# Nanobody variants against a Hyphomicrobiales invasion protein

The starting design was a 114-residue nanobody (VHH) that sat across strands and neighbouring loops of an invasion protein from Hyphomicrobiales, using all three CDRs and part of its framework. The structures and binding effects described here, however reasonable, were computed and not measured.

Target sequence: MISLVPGIGAAQAQSGSQTASAASTLPGGASSLNETYRDWRVACAQQGTQKQCVLSQIQSQQNGQRVLAIELNAPSSNAVSGALVLPFGLALDSGVTFQIDEKPAMQPIRFRTCMPGGCLVTVNFDAPTLAALRAGSALKVKATADGGAIAPFSISLQGFGTALDRVGTLSR

Starting nanobody, numbered sequentially rather than by an antibody scheme: DVQLQESGGGLVQAGGSLRLSCAASGSILDILTVGWWRQAPGKEREFVARIFLGEITYLADSVKGRFTISIDSAENTLALQMNRLKPEDTAVYYCFARDGPEYWGQGTQVTVSS

Here is the predicted structure of the unmutated complex.
């Protein structure tokens, strides 16, 4: 089982991680946009006459093992959908509870499934939740380890609002 | 580094079908995102389809209902089933992977004749 203790020291782990996004080196080039806003990355691809963009955060341990990843689609009607990946070893029946800073915890969300790369939770943030995320510092993620202990994770919101604004602009 | 190799391209008449495959050097189900881009002559490379953690799929509007993206875990390959092909689908199709860094295959040519 992958350790539930968040990785420390990996160049691309933890909040504040800055992934150097290089332009594609593929033959024929790629028309992709990759930008970093503090702890959040924006990646876009051409889709017809529009861009398809996502914003994401990935945390890894020093050994390169991913601890969590969250990927959110471009906003629609001031709401956003996406997916969160968490490590194995969690009590799936307990689900996942989100909390923005010290605000009241949100309703629990069930795990969708576990795949070889981790356990998947689909996320949907409505307009009031997005407003709170823009003003917040951390999105706390509470799961339960298989032994019953609390398994806490934290997603940095540093750069979230700027990244979300950028994705919204590029998707218009 | 993830190495990707496409196969299955070719010439097909409009209305026909084709299945592309992409082999990956590591376990494809451990990769966060895998998918397909394409580049038609004289155009920018554009998104076709992707699958997140082997489960959640996204398709470009222009291919919804005609293309299906899937993973064959036994063969450790990403597949793109392309049905009801149109001349506008003529392009080089590239496999890509994204797990932080992005990785790309060398491409396979698909030509749809009218």
């Amino acid at each position: 089982m992958i350790s539930l203790v968040p990785g420390i020291g990996a160049a691309q782990a933890q909040s504040g991680s800055q992934t150097a996004s290089a332009a594609s080196t593929l033959p024929g080039g790629a028309s992709s946009l990759n930008e970093t806003y503090r702890d959040w990355r924006v990646a876009c691809a051409q889709q017809g006459t529009q861009k398809q963009c996502v914003l994401s955060q990935i945390q890894s341990q020093q050994n390169g093992q991913r601890v969590l990843a969250i990927e959110l689609n471009a906003p629609s009607s001031n709401a956003v959908s996406g997916a969160l990946v968490l490590p194995f070893g969690l009590a799936l029946d307990s689900g996942v509870t989100f909390q923005i800073d010290e605000k009241p915890a949100m309703q629990p969300i069930r795990f969708r499934t576990c795949m070889p790369g981790g356990c998947l939770v689909t996320v949907n943030f409505d307009a009031p939740t997005l407003a709170a995320l823009r003003a917040g510092s951390a999105l706390k993620v509470k799961a339960t380890a298989d032994g019953g202990a609390i398994a806490p994770f934290s997603i940095s919101l540093q750069g979230f609002g700027t990244a979300l604004d950028r994705v919204g602009t590029l998707s218009r | 580094d993830v190495q990707l190799q496409e196969s299955g391209g070719g010439l097909v008449q409009a209305g026909g079908s084709l299945r592309l495959s992409c082999a990956a050097s590591g376990s494809i189900l451990d990769i966060l995102t895998v998918g397909w881009w394409r580049q038609a002559p004289g155009k920018e490379r554009e998104f076709v389809a992707r699958i997140f953690l082997g489960e959640i799929t996204y398709l470009a509007d222009s291919v919804k209902g005609r293309f299906t993206i899937s993973i064959d875990s036994a063969e450790n390959t990403l597949a793109l089933q392309m049905n009801r092909l149109k001349p506008e689908d003529t392009a080089v199709y590239y496999c890509f992977a994204r797990d932080g860094p992005e990785y790309w295959g060398q491409g396979t040519q698909v030509t749809v004749s009218s």

The binder's L29, L32, F52 and L53 covered a largely nonpolar surface that included target I58, V85, P116 and L120. Salt bridges joined binder R50 and R98 to target E71, binder E55 to target R112, and binder D99 to target R66. Framework residues W37 and F47 lay against target A45.

Variant 1. L53→R replaced a CDR2 leucine that rested on target V85, M115, G117 and L120. Predicted affinity was far lower than for the starting design, which remained the current lead. No reliable pose emerged, probably because a long, charged side chain was hard to accommodate against this nonpolar patch.

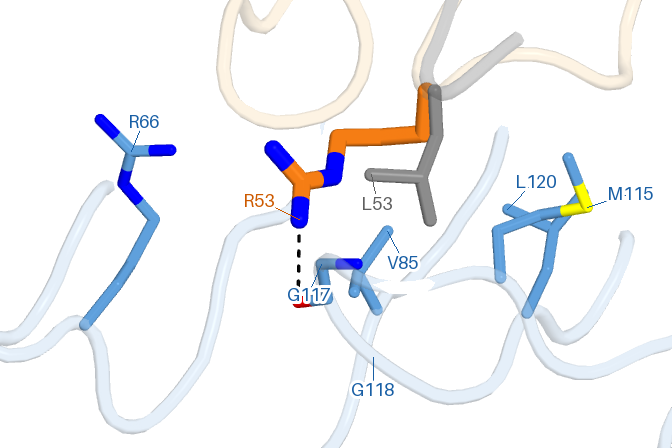
L53→R near target V85, M115 and L120, with the old side chain gray, the new one orange and target residues blue. The close-ups each come from a single predicted structure, whose polar contacts are dashed; the text follows the consensus of the predictions, so the two can differ.

Variant 2. In CDR3, D99→V put a small, branched hydrocarbon in place of the aspartate paired with target R66. The predicted effect was strongly negative, and the nanobody could not be placed with confidence. Valine cannot form a salt bridge, which suggested that the charge pair mattered.

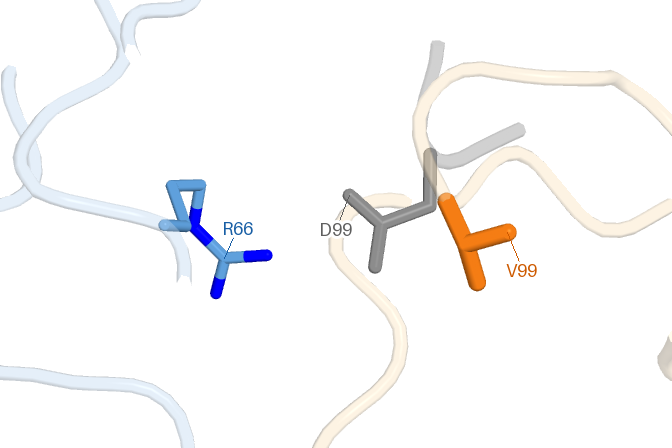
D99→V beside target R66, overlaid on the earlier pose.

Variant 3. L29→K changed a CDR1 residue that lay against target P116 and shared a backbone hydrogen bond with target G117. The variant ranked far lower than the current lead, with no dependable binding geometry. Lysine has the same backbone groups, so the likelier cost was trading a nonpolar contact with the proline ring for a charge that prefers water.

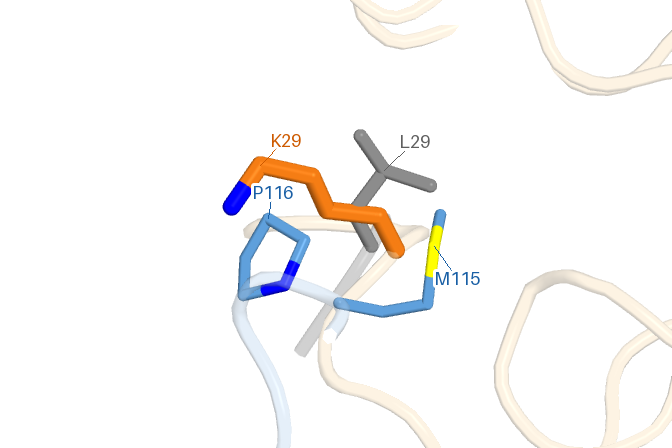
L29→K with target M115 and P116, overlaid on the earlier pose.

Variant 4. R50→F exchanged a CDR2 arginine, which hydrogen-bonded to target Q52 and formed a salt bridge with target E71, for an aromatic ring. This was predicted to diminish binding sharply, and the pose became uncertain. Phenylalanine can supply neither interaction and may have left the glutamate partly buried beside a nonpolar group.

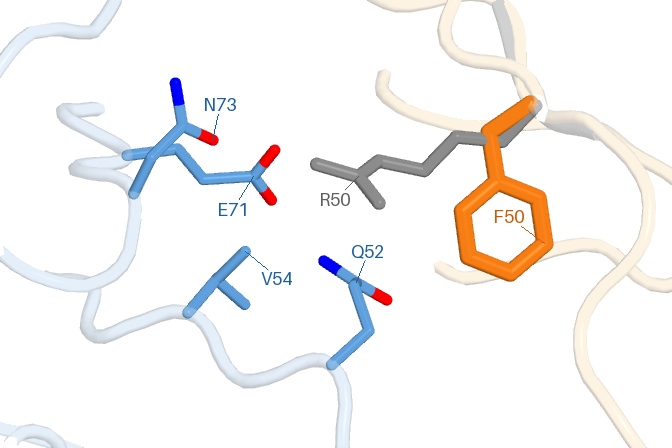
R50→F among target Q52, V54, E71 and N73, overlaid on the earlier pose.

Variant 5. Y58→K replaced the CDR2 tyrosine that leaned on target N73. The variant was expected to be a much weaker binder. In a shifted pose, the lysine only grazed target Q52, V54 and N73. Binder D61 gained a hydrogen bond to target Q50, but binder R50 lost its bond to target Q52, and binder E46 and F52 came away from target Q46 and L120, respectively. The ring may have helped set the nanobody's orientation.

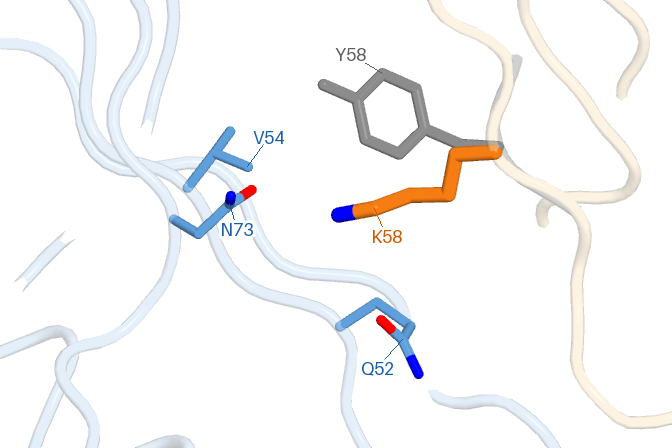
Y58→K near target Q52, V54 and N73, with the old binder superimposed on the new pose.

Variant 6. G100→D added an acidic side chain to a CDR3 glycine whose backbone hydrogen-bonded to target R41. Predicted affinity was much lower, and no trustworthy complex was obtained. Although aspartate can pair with arginine, the loop may have needed glycine's small size or its freedom to adopt unusual backbone angles.

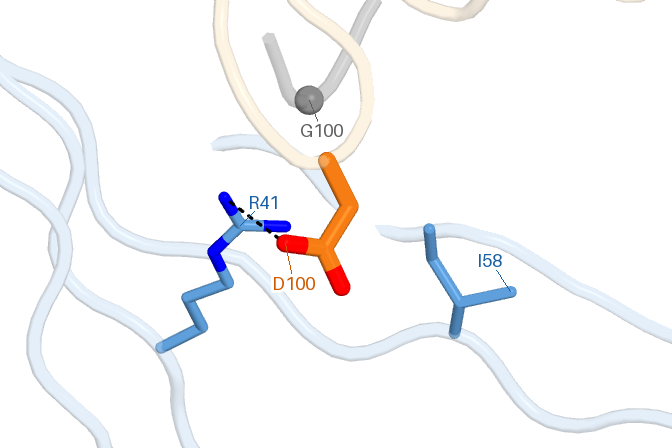
G100→D with target R41 and I58.

Variant 7. F52→D altered the CDR2 phenylalanine seated on target E71, A83, V85 and L120. The edit had a large negative predicted effect and left the binding mode unresolved. It removed a broad nonpolar surface and would have brought a negative charge near target E71, and either could have been responsible.

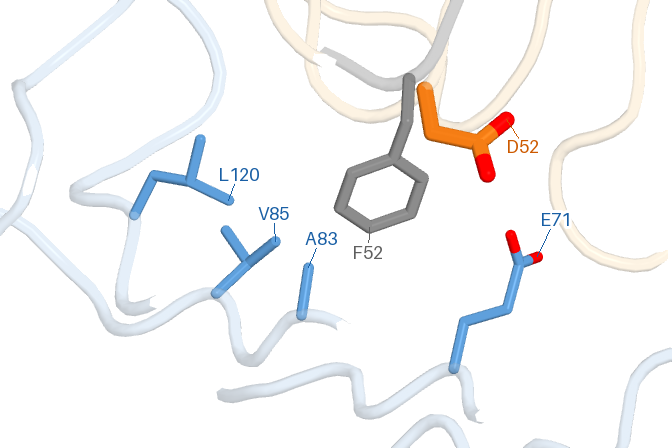
F52→D among target E71, A83, V85 and L120, overlaid on the earlier pose.

Variant 8. E55→D shortened a CDR2 glutamate that formed a salt bridge with target R112 and also touched target T113 and L120. Predicted affinity was essentially unchanged, and the edit was not carried forward. The aspartate kept the bridge and lay against target M115 and L120, while binder I56 gained contact with target R112 and binder R98 with target A43. Either side-chain length apparently served with the charge preserved.

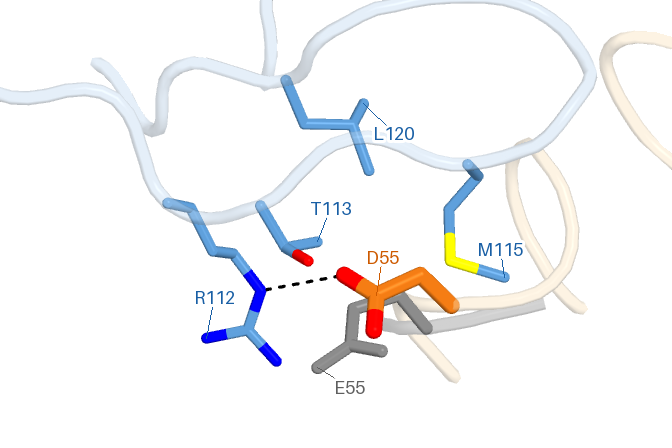
E55→D with target R112, T113, M115 and L120.

Variant 9. L32→F enlarged a CDR1 leucine nestled against target I58, R66 and A69. This variant ranked far lower than the current lead and had no convincing placement. Both residues are hydrophobic, so the problem was probably shape, with the rigid ring too bulky for the space.

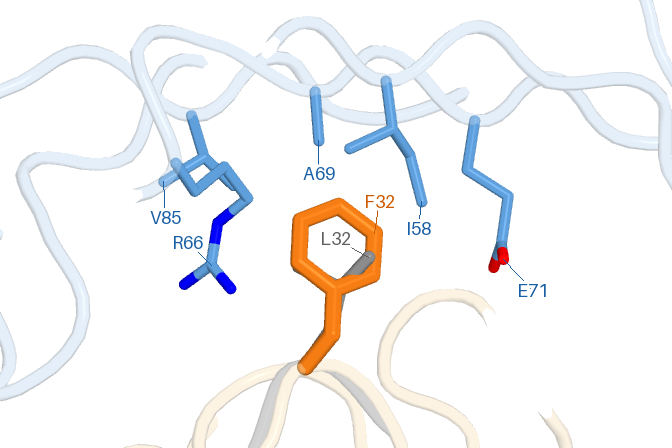
L32→F near target I58, R66 and A69, overlaid on the earlier pose.

Variant 10. R98→Y replaced the CDR3 arginine that formed a salt bridge with target E71. The edit was predicted to boost binding, and this variant became the current lead. The pose shifted, and the tyrosine settled against target I8, R41 and I58. Binder E44 gained a hydrogen bond to the backbone of target S31, while binder W37 lost contact with that serine. Target Q46 lost its contact with binder E46 and its backbone hydrogen bond with binder F47. Packing by the ring plausibly outweighed the lost bridge, since target E71 still had binder R50 as a partner.

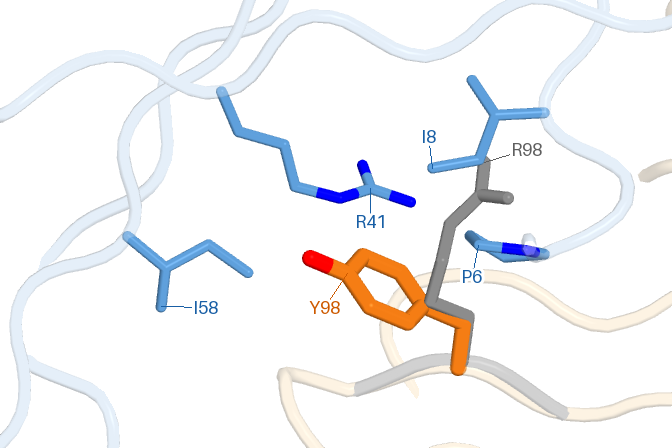
R98→Y near target P6, I8, R41 and I58, with the old binder superimposed on the new pose.

Variant 11. With Y98 now in the binder, D99→S put a small polar residue in place of the aspartate bridged to target R66. The predicted effect was strongly negative, and no pose could be assigned reliably. Together with the valine result, this suggested that the position needed a negative charge and that polarity alone was insufficient.

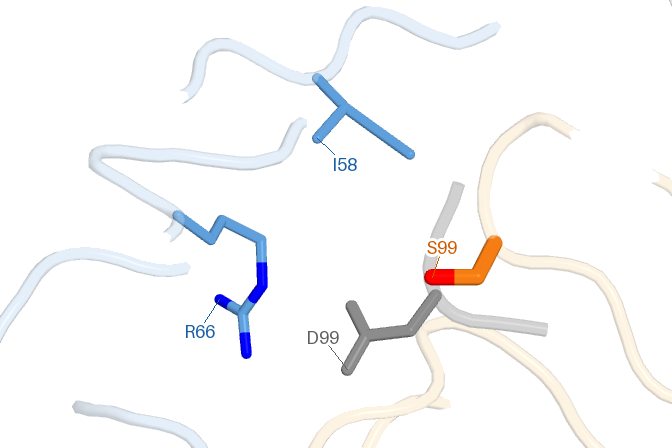
D99→S with target I58 and R66.

Variant 12. Y98→Q swapped the new tyrosine, which contacted target I8, R41 and I58, for a flexible amide. Predicted affinity fell far below that of the current lead, and the complex was poorly defined. Glutamine presumably offered neither tyrosine's broad packing surface nor the original arginine's charge pairing.

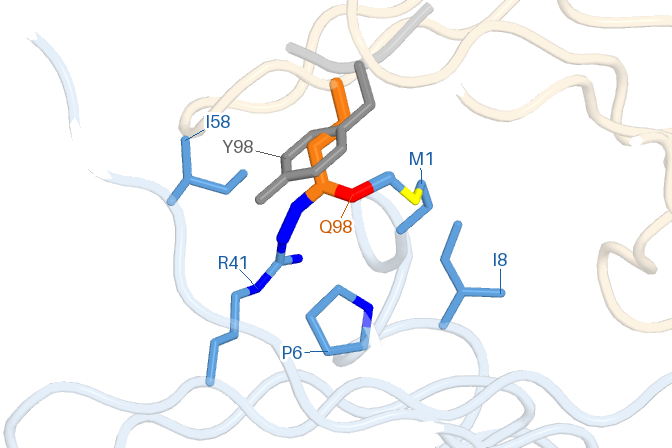
Y98→Q near target P6, I8, R41 and I58.

Variant 13. Y58→R changed a CDR2 tyrosine that, in the current lead, only brushed target E71 and N73. The variant ranked lower. The arginine hydrogen-bonded to target N73 and the pose moved. As with lysine, a flexible cation seemed a poor substitute for the ring, even with a new bond.

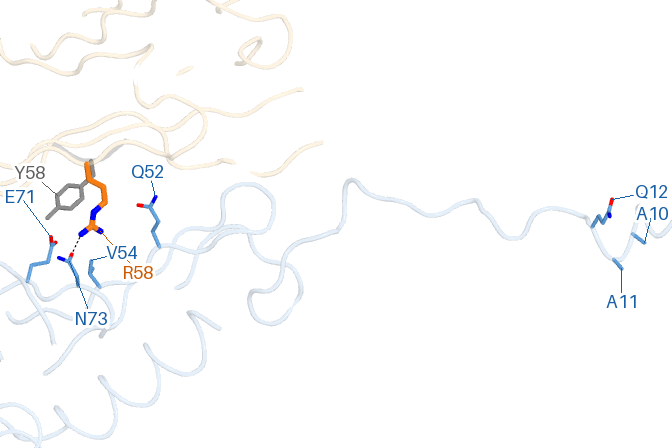
Y58→R near target Q52, V54, E71 and N73.

Variant 14. I56→S placed a small hydroxyl side chain where a CDR2 isoleucine met target L120. A much weaker binder was expected, and its position on the target was uncertain. Serine probably gave up useful hydrophobic contact with the leucine, though the isoleucine may also have supported the shape of CDR2.

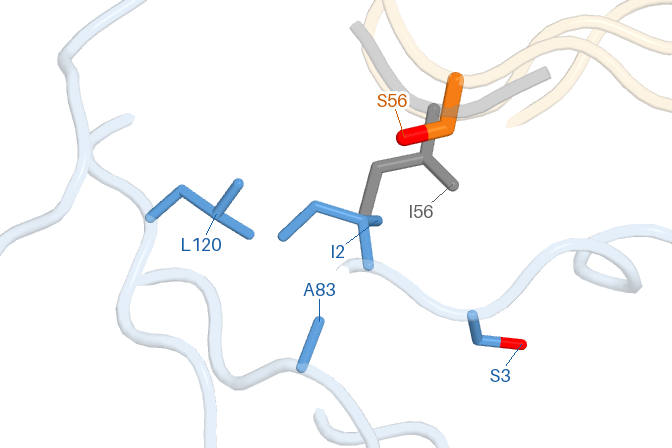
I56→S with target I2, S3, A83 and L120.

Variant 15. G100→P introduced proline at the CDR3 glycine, which by now made only light contact with target I58. This was predicted to diminish binding greatly, and no credible pose was found. Proline restricts the backbone and removes its amide hydrogen. As with aspartate, the result fitted a loop that depended on glycine's compactness or flexibility.

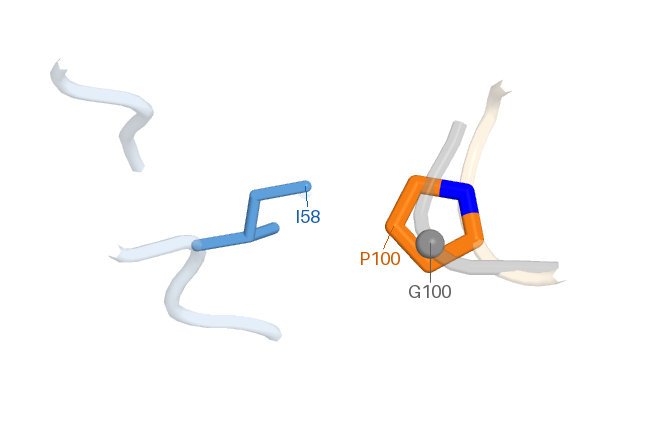
G100→P beside target I58, overlaid on the earlier pose.

Variant 16. L53→G removed the CDR2 side chain that lay on target V85, M115, G117 and L120. Predicted affinity was higher, making this variant the current lead. The glycine scarcely reached target M115 and L120, but binder L32 gained contact with target V85, while binder E44 lost its hydrogen bond to the backbone of target S31. These contacts did not fully explain the gain. Glycine may have relaxed the loop or let its neighbours settle closer, which arginine's bulk would not have allowed.

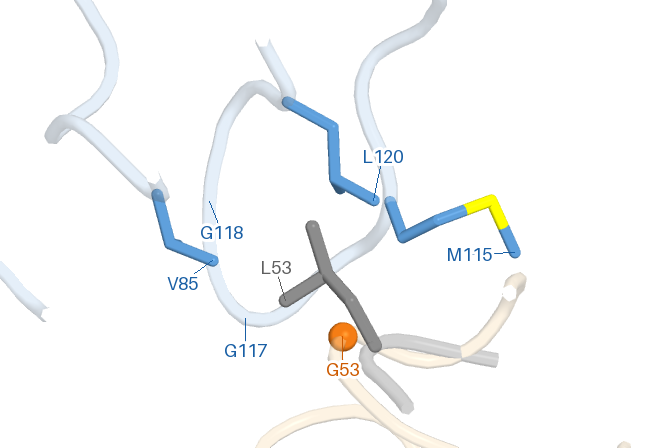
L53→G near target V85, M115, G117 and L120.

Variant 17. In the binder carrying G53 and Y98, Y58→Q replaced a tyrosine in marginal contact with target Q52, E71 and N73. The predicted effect was negative. The glutamine hydrogen-bonded to target Q52, and binder E44 gained a hydrogen bond to target S31, so the contacts did not account for the decline. Since a neutral replacement also ranked lower, loss of the ring was a likelier common cause at this position than added charge.

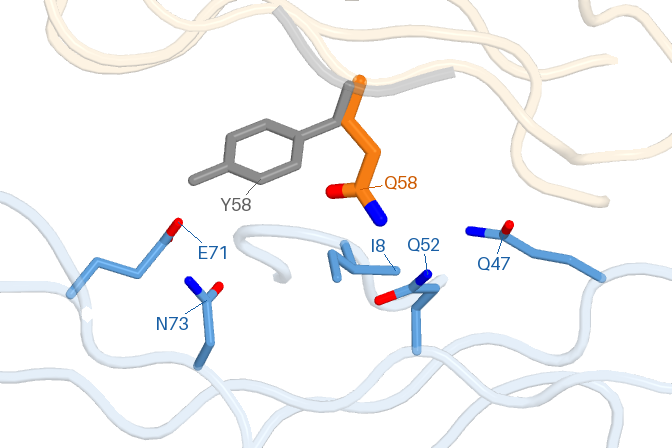
Y58→Q near target Q52, E71 and N73.

The best design overall was variant 16, which carried L53→G/R98→Y and ranked higher than the starting design, with a confidently predicted interface.

Final sequence: DVQLQESGGGLVQAGGSLRLSCAASGSILDILTVGWWRQAPGKEREFVARIFGGEITYLADSVKGRFTISIDSAENTLALQMNRLKPEDTAVYYCFAYDGPEYWGQGTQVTVSS

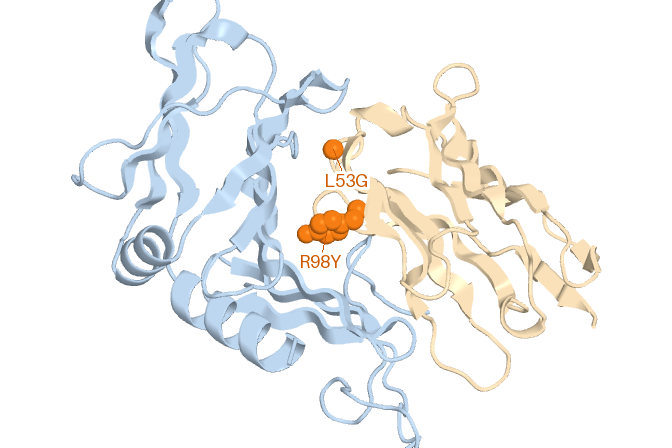
The final complex, with the target pale blue, the binder pale orange and the L53→G/R98→Y edits as orange spheres.

The predictions favored a binder that covered the target's nonpolar surface with closely fitting hydrophobic side chains: binder L29 on target P116, binder L32 on target I58, A69 and V85, binder F52 on target A83 and V85, and binder I56 on target L120. Around these they favored complementary charges, with binder R50 facing target E71, binder D99 facing target R66, and either acidic residue at binder position 55 facing target R112. In the final model, binder E102 also paired with target R41, and binder W37 and W104 added packing, but these positions were never varied.

Elsewhere in the binder, the predictions preferred tyrosine at 58 and 98 and glycine at 53 and 100. They argued against charged or polar replacements on the hydrophobic face, extra bulk at 32, and loss of the charge at 50 or 99. More contact was not always favored: new hydrogen bonds at 58 did not make up for the tyrosine, and position 53 ranked best with no side chain at all.